# A nanobody against a bacterial zinc-finger protein

The target was a bacterial protein containing a transcription factor zinc-finger domain, and the chain used may be only part of the whole protein.

Target sequence: MECPVCKEPMIILELDEVEIDYCAQCSGIWLDSGELELLLGEAGESLALEKAEVGEKSLRCPICMRKMKKVYMGSEKVLIDSCPAGHGLWFDEGELHQVILAASGPESRIASLLKSMFEDLEKK

The binder was a 116-residue nanobody, starting from this sequence: QLQLVESGGGLVQAGGSMRLSCAASGSIIILLMGWHRQAPGKQRELVAAILLVFTYRDDSVKGRFTISRDNTKNTVYLQMNSLKVEDTAVYYCARFTFSGDYYNYWGQGTQVTVSS

Predicted starting complex, target first:
């Protein structure tokens, strides 16, 4: 699977049943459909998606090559790319970090670990 | 410039275990870190990688090797169990980039020798 930005092959990384595709070039992350919910647990169910009307260039889905749409995610309105065919979500550098920190409610073990690591990074 | 120092290599009998360590001179929390190995006469190959809590392992080492990290010590570990003679190689810790001709840093390597 190639990065939507860099067109370079991405690395598939995993923990438990959660898989992410990571671009070492630009630090972007692709999550297949359903992966965000597995990553966040019940806290992910509280994240609202809102269609965004922005003038930025659209990226293409790395699976189907259709132009992706911009959506806001969660209360912090993090701007991400979503495949119109429902294949997945693209997060630019740092955007998944923002979504995870902003998520509220009961969370998965993975989400708790990631929050702890991100909070330690911010302290330094 | 990030500096990486590998340790923990040595001689071990087949079926044994060994843990390699990679100490970094700075924070590695958001970095893609990994282990490569190079056997005599072969090209360097990716063995395992870690980004945050997510990991990659080559199929030849799944179930036997585990990559982990301790962010308070800026250290990446490679736990190697059920070692085989074909695991004999110099093991290198690295920060990954896929861009062009530039690698940020490789360590000096640590020799792992698995005897039958």
């Amino acid at each position: 699977m190639e990065c939507p930005v860099c067109k370079e092959p991405m690395i598939i990384l995993e923990l438990d049943e959660v898989e992410i595709d990571y671009c070492a070039q630009c630090s972007g992350i692709w999550l297949d459909s359903g992966e965000l919910e597995l990553l966040l647990g019940e806290a992910g169910e509280s994240l609202a998606l809102e269609k965004a009307e922005v003038g930025e260039k659209s990226l293409r889905c790395p699976i189907c090559m259709r132009k992706m749409k911009k959506v806001y995610m969660g209360s912090e309105k993090v701007l991400i790319d979503s495949c119109p065919a429902g294949h997945g979500l693209w997060f630019d550098e740092g955007e998944l970090h923002q979504v995870i920190l902003a998520a509220s409610g009961p969370e998965s073990r993975i989400a708790s670990l990631l929050k702890s690591m991100f909070e330690d990074l911010e302290k330094k | 410039q990030l500096q990486l120092v590998e340790s923990g290599g040595g001689l071990v009998q087949a079926g044994g275990s060994m843990r390699l360590s990679c100490a970094a001179s700075g924070s590695i929390i958001i970095l893609l870190m990994g282990w490569h190995r190079q056997a005599p006469g072969k090209q360097r190959e990716l063995v395992a990688a870690i980004l945050l809590v997510f990991t990659y392992r080559d199929d030849s080492v799944k179930g036997r090797f585990t990559i982990s990290r301790d962010n308070t010590k800026n250290t990446v570990y490679l736990q190697m169990n059920s070692l085989k003679v074909e695991d004999t190689a110099v093991y290198y810790c690295a920060r990954f980039t896929f861009s062009g001709d530039y690698y940020n840093y490789w360590g000096q390597g640590t020799q792992v020798t698995v005897s039958s």

The target's site combined strands bearing Ile11 to Leu15, Val18, Ile20 and Tyr22 with a helical surface bearing Leu113, Leu114, Met117, Phe118 and Leu121. Loops contributed Glu8, Ala24 and Gln25. Numbering is sequential along each chain and follows no antibody scheme.

All structures and binding outcomes here were predicted, and none was measured. Each trial mutated the best design so far, called the template, and was compared with it.

## CDR1 and CDR3

In trial 1, Ile30→Trp in the binder lowered predicted affinity. Ile30, in CDR1, had only grazed the target's Tyr22 and Leu121, and the tryptophan variant could not be placed with confidence. A lightly engaged position does not necessarily have spare room, and the indole may have been too large.

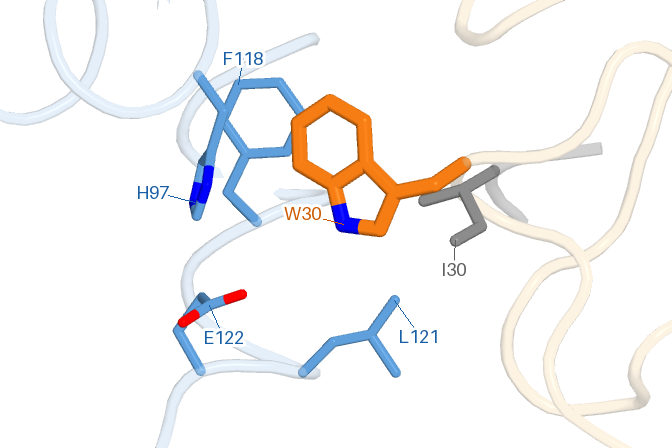
Ile30→Trp is shown near target Phe118 and Leu121, with the old side chain gray, the new one orange and target residues blue. The close-ups each come from a single predicted structure, whose polar contacts are dashed; a bond that most other predictions lack is treated as absent in the text.

The computed verdict on trial 2, Phe98→Ile in CDR3, was that binding held about steady. Isoleucine lay against the target's Ala24, as the ring had, and the binder's Phe96 now packed there too. Covering that small methyl group apparently did not require an aromatic residue at 98. The template stayed as it was.

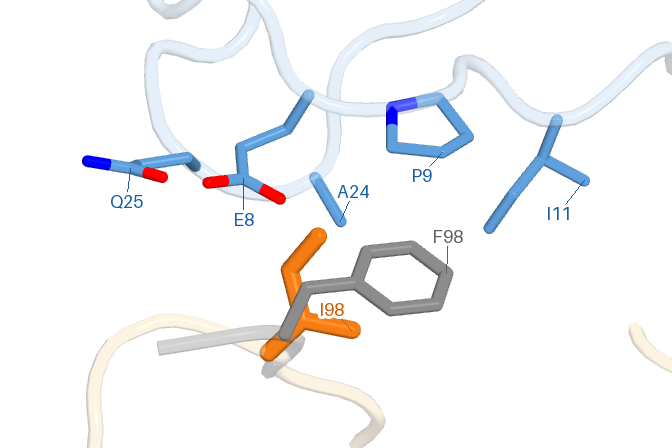
Phe98→Ile is shown with target Ile11, Ala24 and Gln25.

Applied together in trial 3, Ile29→Ser and Phe98→Tyr were predicted to be detrimental to binding. Ile29 had rested on the target's Leu121 and Phe98 on its Ala24, but the variant gave no reliable pose. Both mutations brought a hydroxyl to a nonpolar contact, and serine also removed bulk, so either could have been responsible.

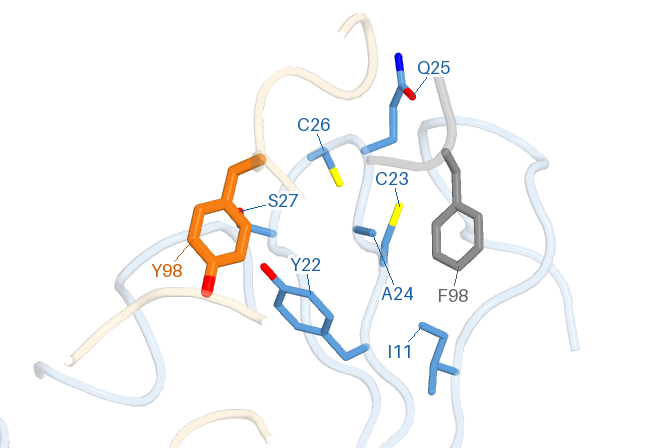
Phe98→Tyr is overlaid on the template's pose near target Tyr22, Ala24 and Gln25.

## CDR2 against the strands and helical surface

In trial 4, Phe54→Asn with Thr55→Ser reduced modelled affinity. Phe54 had nestled among the target's Leu13, Glu14, Leu15, Val18, Ile20 and Leu114, while Thr55 shared a backbone hydrogen bond with Glu14. The variant's placement was uncertain. Serine can make the same backbone bond, whereas a small polar amide replaces a phenyl ring poorly, so position 54 was the likelier cause, although the mutations were not separated.

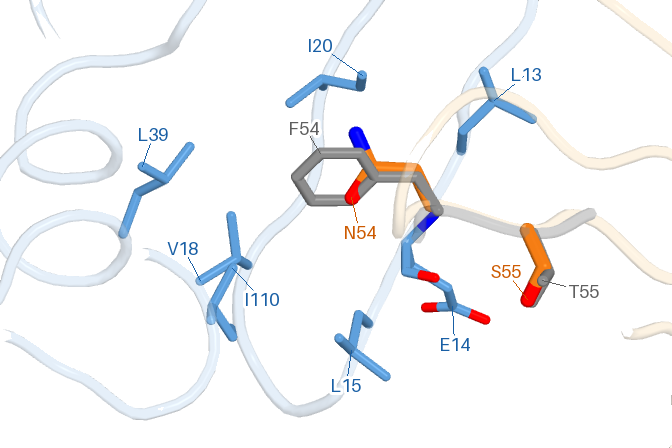
Phe54→Asn and Thr55→Ser are overlaid on the template's pose among target Leu13, Glu14, Leu15, Val18 and Ile20.

For trial 5, Leu52→Gly, the predicted verdict was worse binding. Leu52 had covered Leu114, Met117 and Phe118 on the target's helical surface, and without it no dependable complex emerged. Glycine offers no side chain to bury against these residues, and its flexibility may also have loosened CDR2.

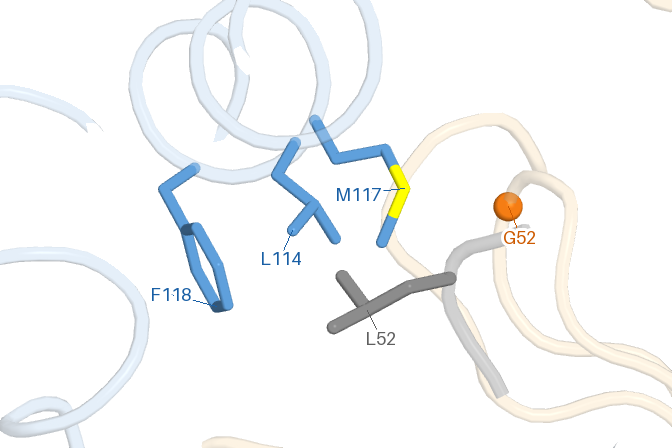
Leu52→Gly is shown against target Leu114, Met117 and Phe118.

Val53→Ala, in trial 6, was predicted to harm binding. The valine had bridged the target's strand residue Leu15 and helical residue Leu114, while the alanine variant had no well-defined pose. Alanine was probably too short to reach across both surfaces.

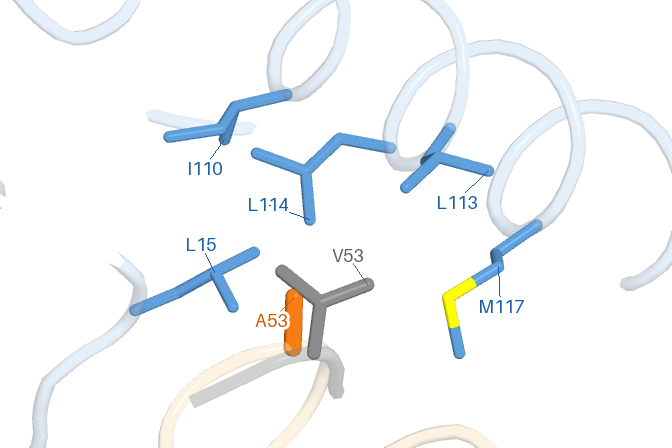
Val53→Ala is overlaid on the template's pose near target Leu15, Leu113 and Leu114.

Trial 7 combined Ile29→Ser with Leu52→Gly, which lowered expected affinity. The original side chains had together covered the target's Leu114, Met117, Phe118 and Leu121, and the variant could not be positioned reliably. Because Leu52→Gly had already fared worse alone, this said little about Ser29.

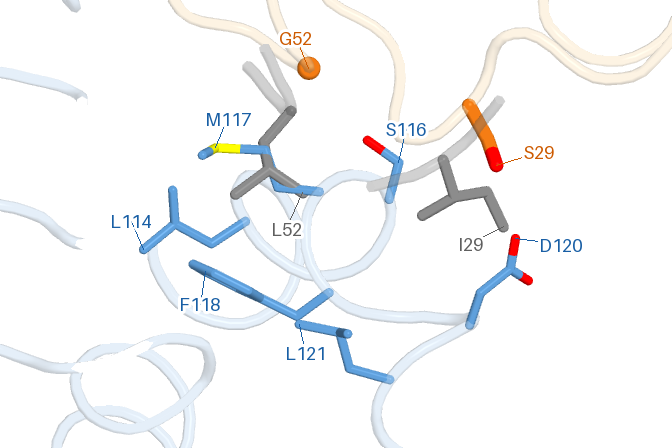
Ile29→Ser and Leu52→Gly are shown with target Leu114, Met117, Phe118 and Leu121.

The call on trial 8, Phe54→Lys, was that computed binding worsened. The ring had occupied the largely aliphatic patch around the target's Leu13, Val18 and Ile20, and no trustworthy pose was found with lysine. Burying a charge there would be costly. This single mutation supported the suspicion that Phe54 mattered in its own right.

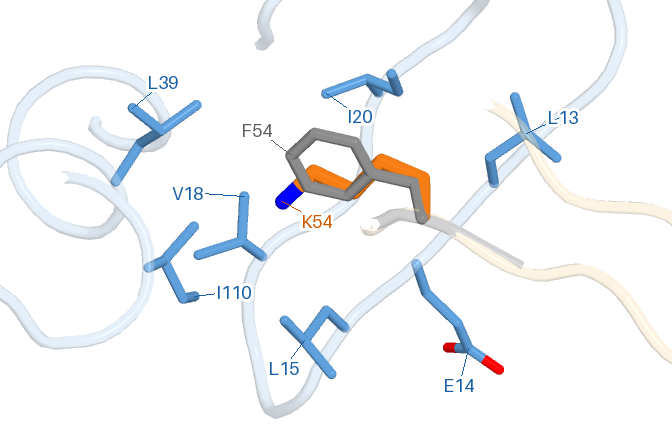
Phe54→Lys is overlaid on the template's pose among target Leu13, Leu15, Val18 and Ile20.

In trial 9, Leu51→Phe was predicted to be unfavorable for binding. Leu51 had fitted against the target's Leu13 and Tyr22, but the variant's arrangement remained unresolved. Since phenylalanine is also hydrophobic, its greater size or flat, rigid shape was the more plausible problem.

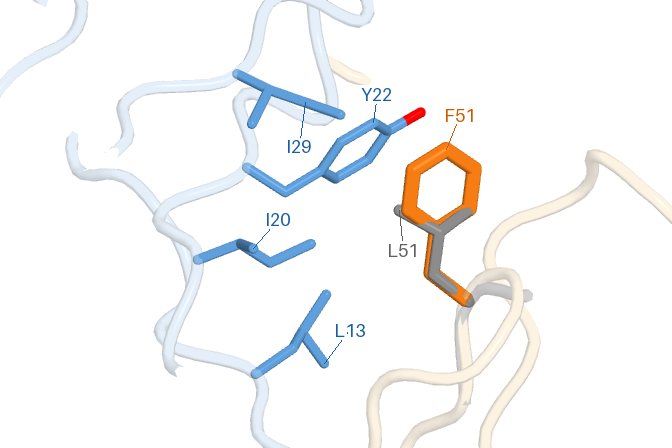
Leu51→Phe is overlaid on the template's pose beside target Leu13, Ile20 and Tyr22.

Leu51→Trp, in trial 10, decreased predicted affinity. The leucine's packing against target Leu13 and Tyr22 again gave way to an uncertain model. Taken together, the aromatic variants suggested a space that suited leucine and could not readily take a ring.

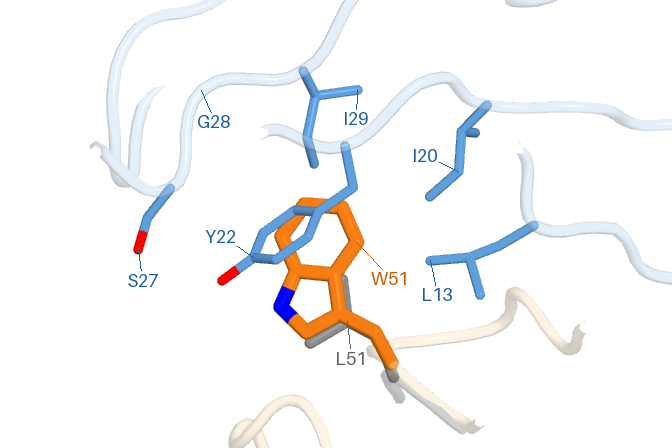
Leu51→Trp is overlaid on the template's pose beside target Leu13, Ile20 and Tyr22.

The modelled verdict on trial 11, Leu52→Val, was weaker binding. No convincing pose replaced the one in which leucine met the target's Leu114, Met117 and Phe118. Valine is nonpolar but shorter, and branches nearer the backbone. As with glycine, lost reach was a reasonable explanation.

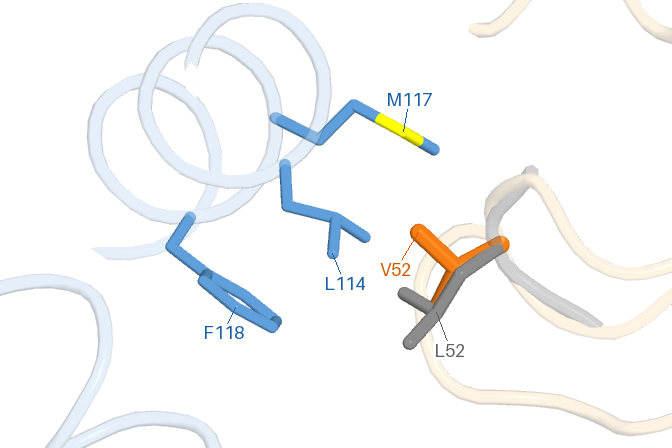
Leu52→Val is overlaid on the template's pose against target Leu114, Met117 and Phe118.

## The target's loops and helical surface

Applied in trial 12, Ile29→Leu and Phe98→Leu were predicted to be roughly neutral for binding. Leu29 kept the contact with the target's Leu121 and added Met117, whereas Leu98 only skimmed Ala24, Gln25 and Ser27 in place of the ring's packing on Ala24. A gain may have offset a loss, or neither may have mattered much. The starting design remained the template.

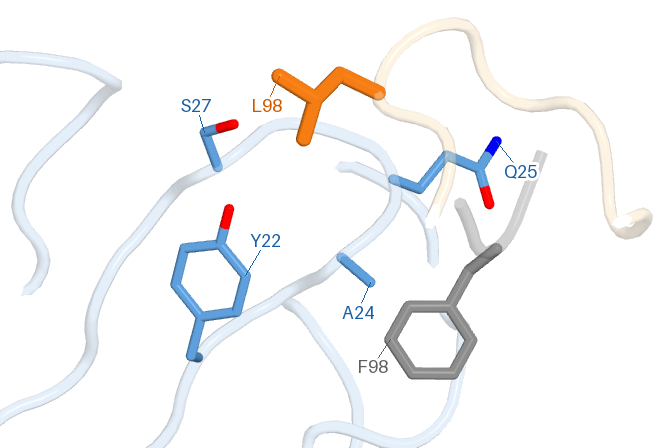
Phe98→Leu is shown near target Ala24, Gln25 and Ser27, with the old binder laid onto the new pose.

In trial 13, Phe96→Ile in CDR3 raised predicted affinity greatly. Phe96 had only brushed the target's Ile11, and Ile96 made an equally faint contact with Ala24, so the contacts did not explain the gain. The smaller, β-branched residue might have let CDR3 settle more favorably, but that was conjecture. This variant became the template.

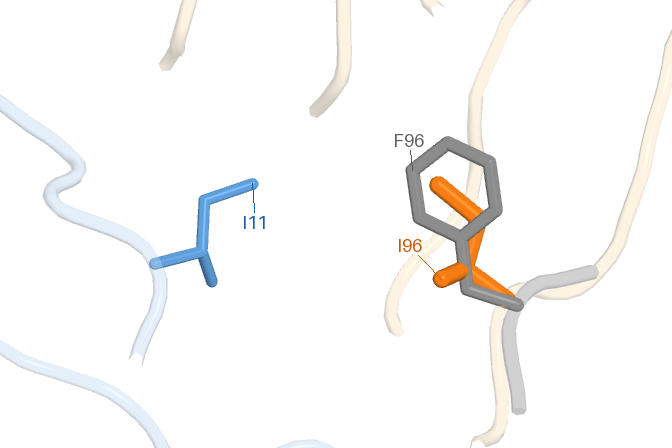
Phe96→Ile is shown beside target Ile11.

The verdict on trial 14, Leu52→Gly in the new template, was that predicted binding worsened sharply. Removing the side chain that lay on the target's Leu114, Met117 and Phe118 again left no credible pose. Ile96 evidently could not make up for it, and Leu52 was retained.

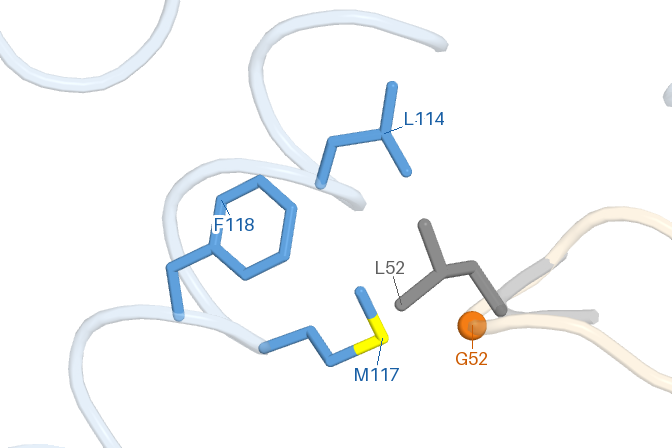
Leu52→Gly is shown facing target Leu114, Met117 and Phe118.

## The target's strands and the Gln25 loop

Tyr56→His, in trial 15, was predicted to benefit binding. In CDR2, Tyr56 had leaned on the target's Ile11. Histidine kept that contact, added Leu13 and formed a hydrogen bond to the backbone of Ile12. Its compact ring, with nitrogens able to donate or accept hydrogen bonds, probably suited a strand presenting both nonpolar side chains and accessible backbone. His56 joined Ile96 in the template.

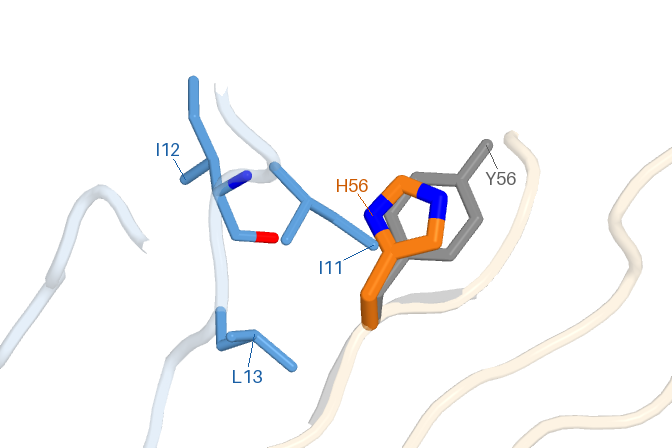
Tyr56→His is shown with target Ile11, Ile12 and Leu13.

In trial 16, Thr97→Val with Phe98→Gly increased computed affinity. In the template, Thr97 had made a backbone-to-backbone hydrogen bond with the target's Gln25, against which Phe98 also lay by this stage. Val97 and Gly98 touched Ala24 and Gln25 only lightly. Thinner contacts did not account for an improvement, though CDR3 may have been relieved of some strain. Neither mutation could be credited alone, and both were carried forward.

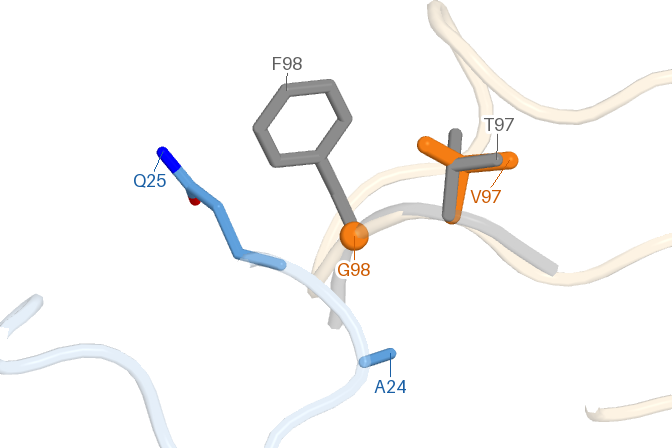
Thr97→Val and Phe98→Gly are shown beside target Ala24 and Gln25.

For trial 17, Thr55→Ile with Gly98→His, the predicted verdict was essentially steady binding. Ile55 preserved the backbone hydrogen bond to the target's Glu14, which does not use the threonine hydroxyl. His98 replaced glycine's glancing contacts with a hydrogen bond to Gln25, but such a bond may gain little when water can satisfy both partners. Neither mutation was kept.

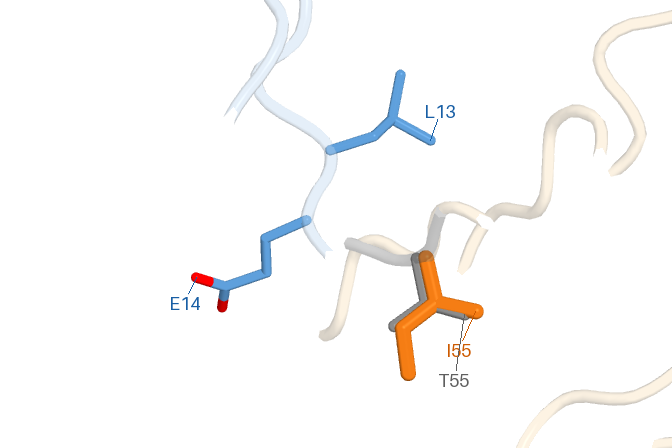
Thr55→Ile is shown next to target Leu13 and Glu14.

Applied in trial 18, Leu51→Glu and Val53→Leu were predicted to be severely detrimental to binding. Leu51 had packed against the target's Leu13 and Tyr22, and Val53 against Leu15, Leu113 and Leu114. The variant could not be placed with any certainty. A carboxylate in a hydrophobic contact was the obvious suspect, although the longer Leu53 might also have crowded its neighbors. The template was unchanged.

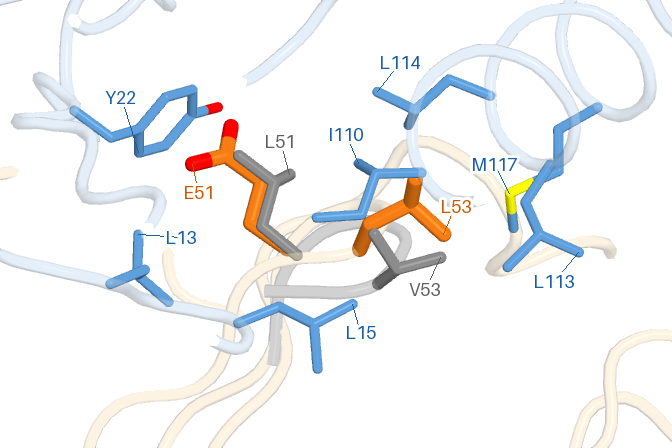
Leu51→Glu and Val53→Leu are overlaid on the template's pose near target Leu13, Leu15, Tyr22, Leu113 and Leu114.

## The interface as a whole

The best design came from trial 16 and carried Tyr56→His, Phe96→Ile, Thr97→Val and Phe98→Gly. Its predicted binding was far better than the starting design's, and its interface was modelled with confidence.

Its sequence was: QLQLVESGGGLVQAGGSMRLSCAASGSIIILLMGWHRQAPGKQRELVAAILLVFTHRDDSVKGRFTISRDNTKNTVYLQMNSLKVEDTAVYYCARIVGSGDYYNYWGQGTQVTVSS

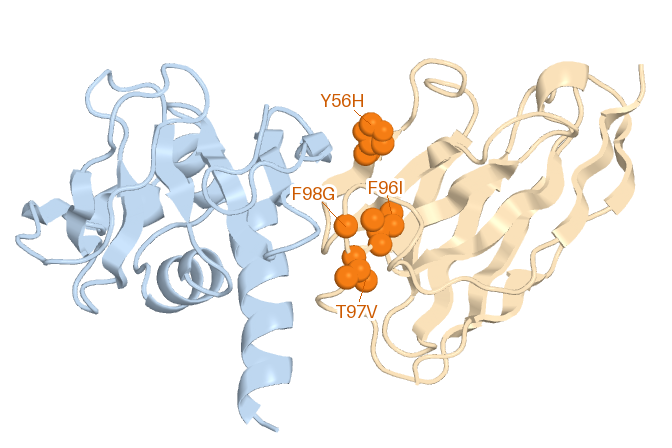
The final complex is shown with the target pale blue, the binder pale orange and side chains that differ from the start as orange spheres.

The predictions favored an interface carried by a closely fitted hydrophobic CDR2. Binder Leu51 lay on target Leu13 and Tyr22, Leu52 reached the helical surface, Val53 bridged strand and helix, and the Phe54 ring filled the patch around Val18 and Ile20. Beside them, position 55 supplied a backbone bond to target Glu14 with either threonine or isoleucine, and histidine was preferred to tyrosine at 56, where it bonded to the target's backbone.

In CDR1, Ile29 met target Met117 and Leu121, and leucine appeared acceptable there. Binder Leu32 packed against target Tyr22 and Ser99 hydrogen-bonded to Glu8, though neither was varied. In CDR3, the models strongly favored isoleucine over phenylalanine at 96 and preferred the Val97 and Gly98 pair, all with little direct contact. Position 98 tolerated several kinds of side chain.

The predictions argued against shortening binder residues 52 or 53, putting an aromatic ring at 51, or placing tryptophan at 30. They also disfavored lysine at 54 and, on the weaker evidence of paired mutations, asparagine at 54 and glutamate at 51. They favored keeping this core nonpolar and matched in size to the target, with hydrogen bonds along the neighboring strand.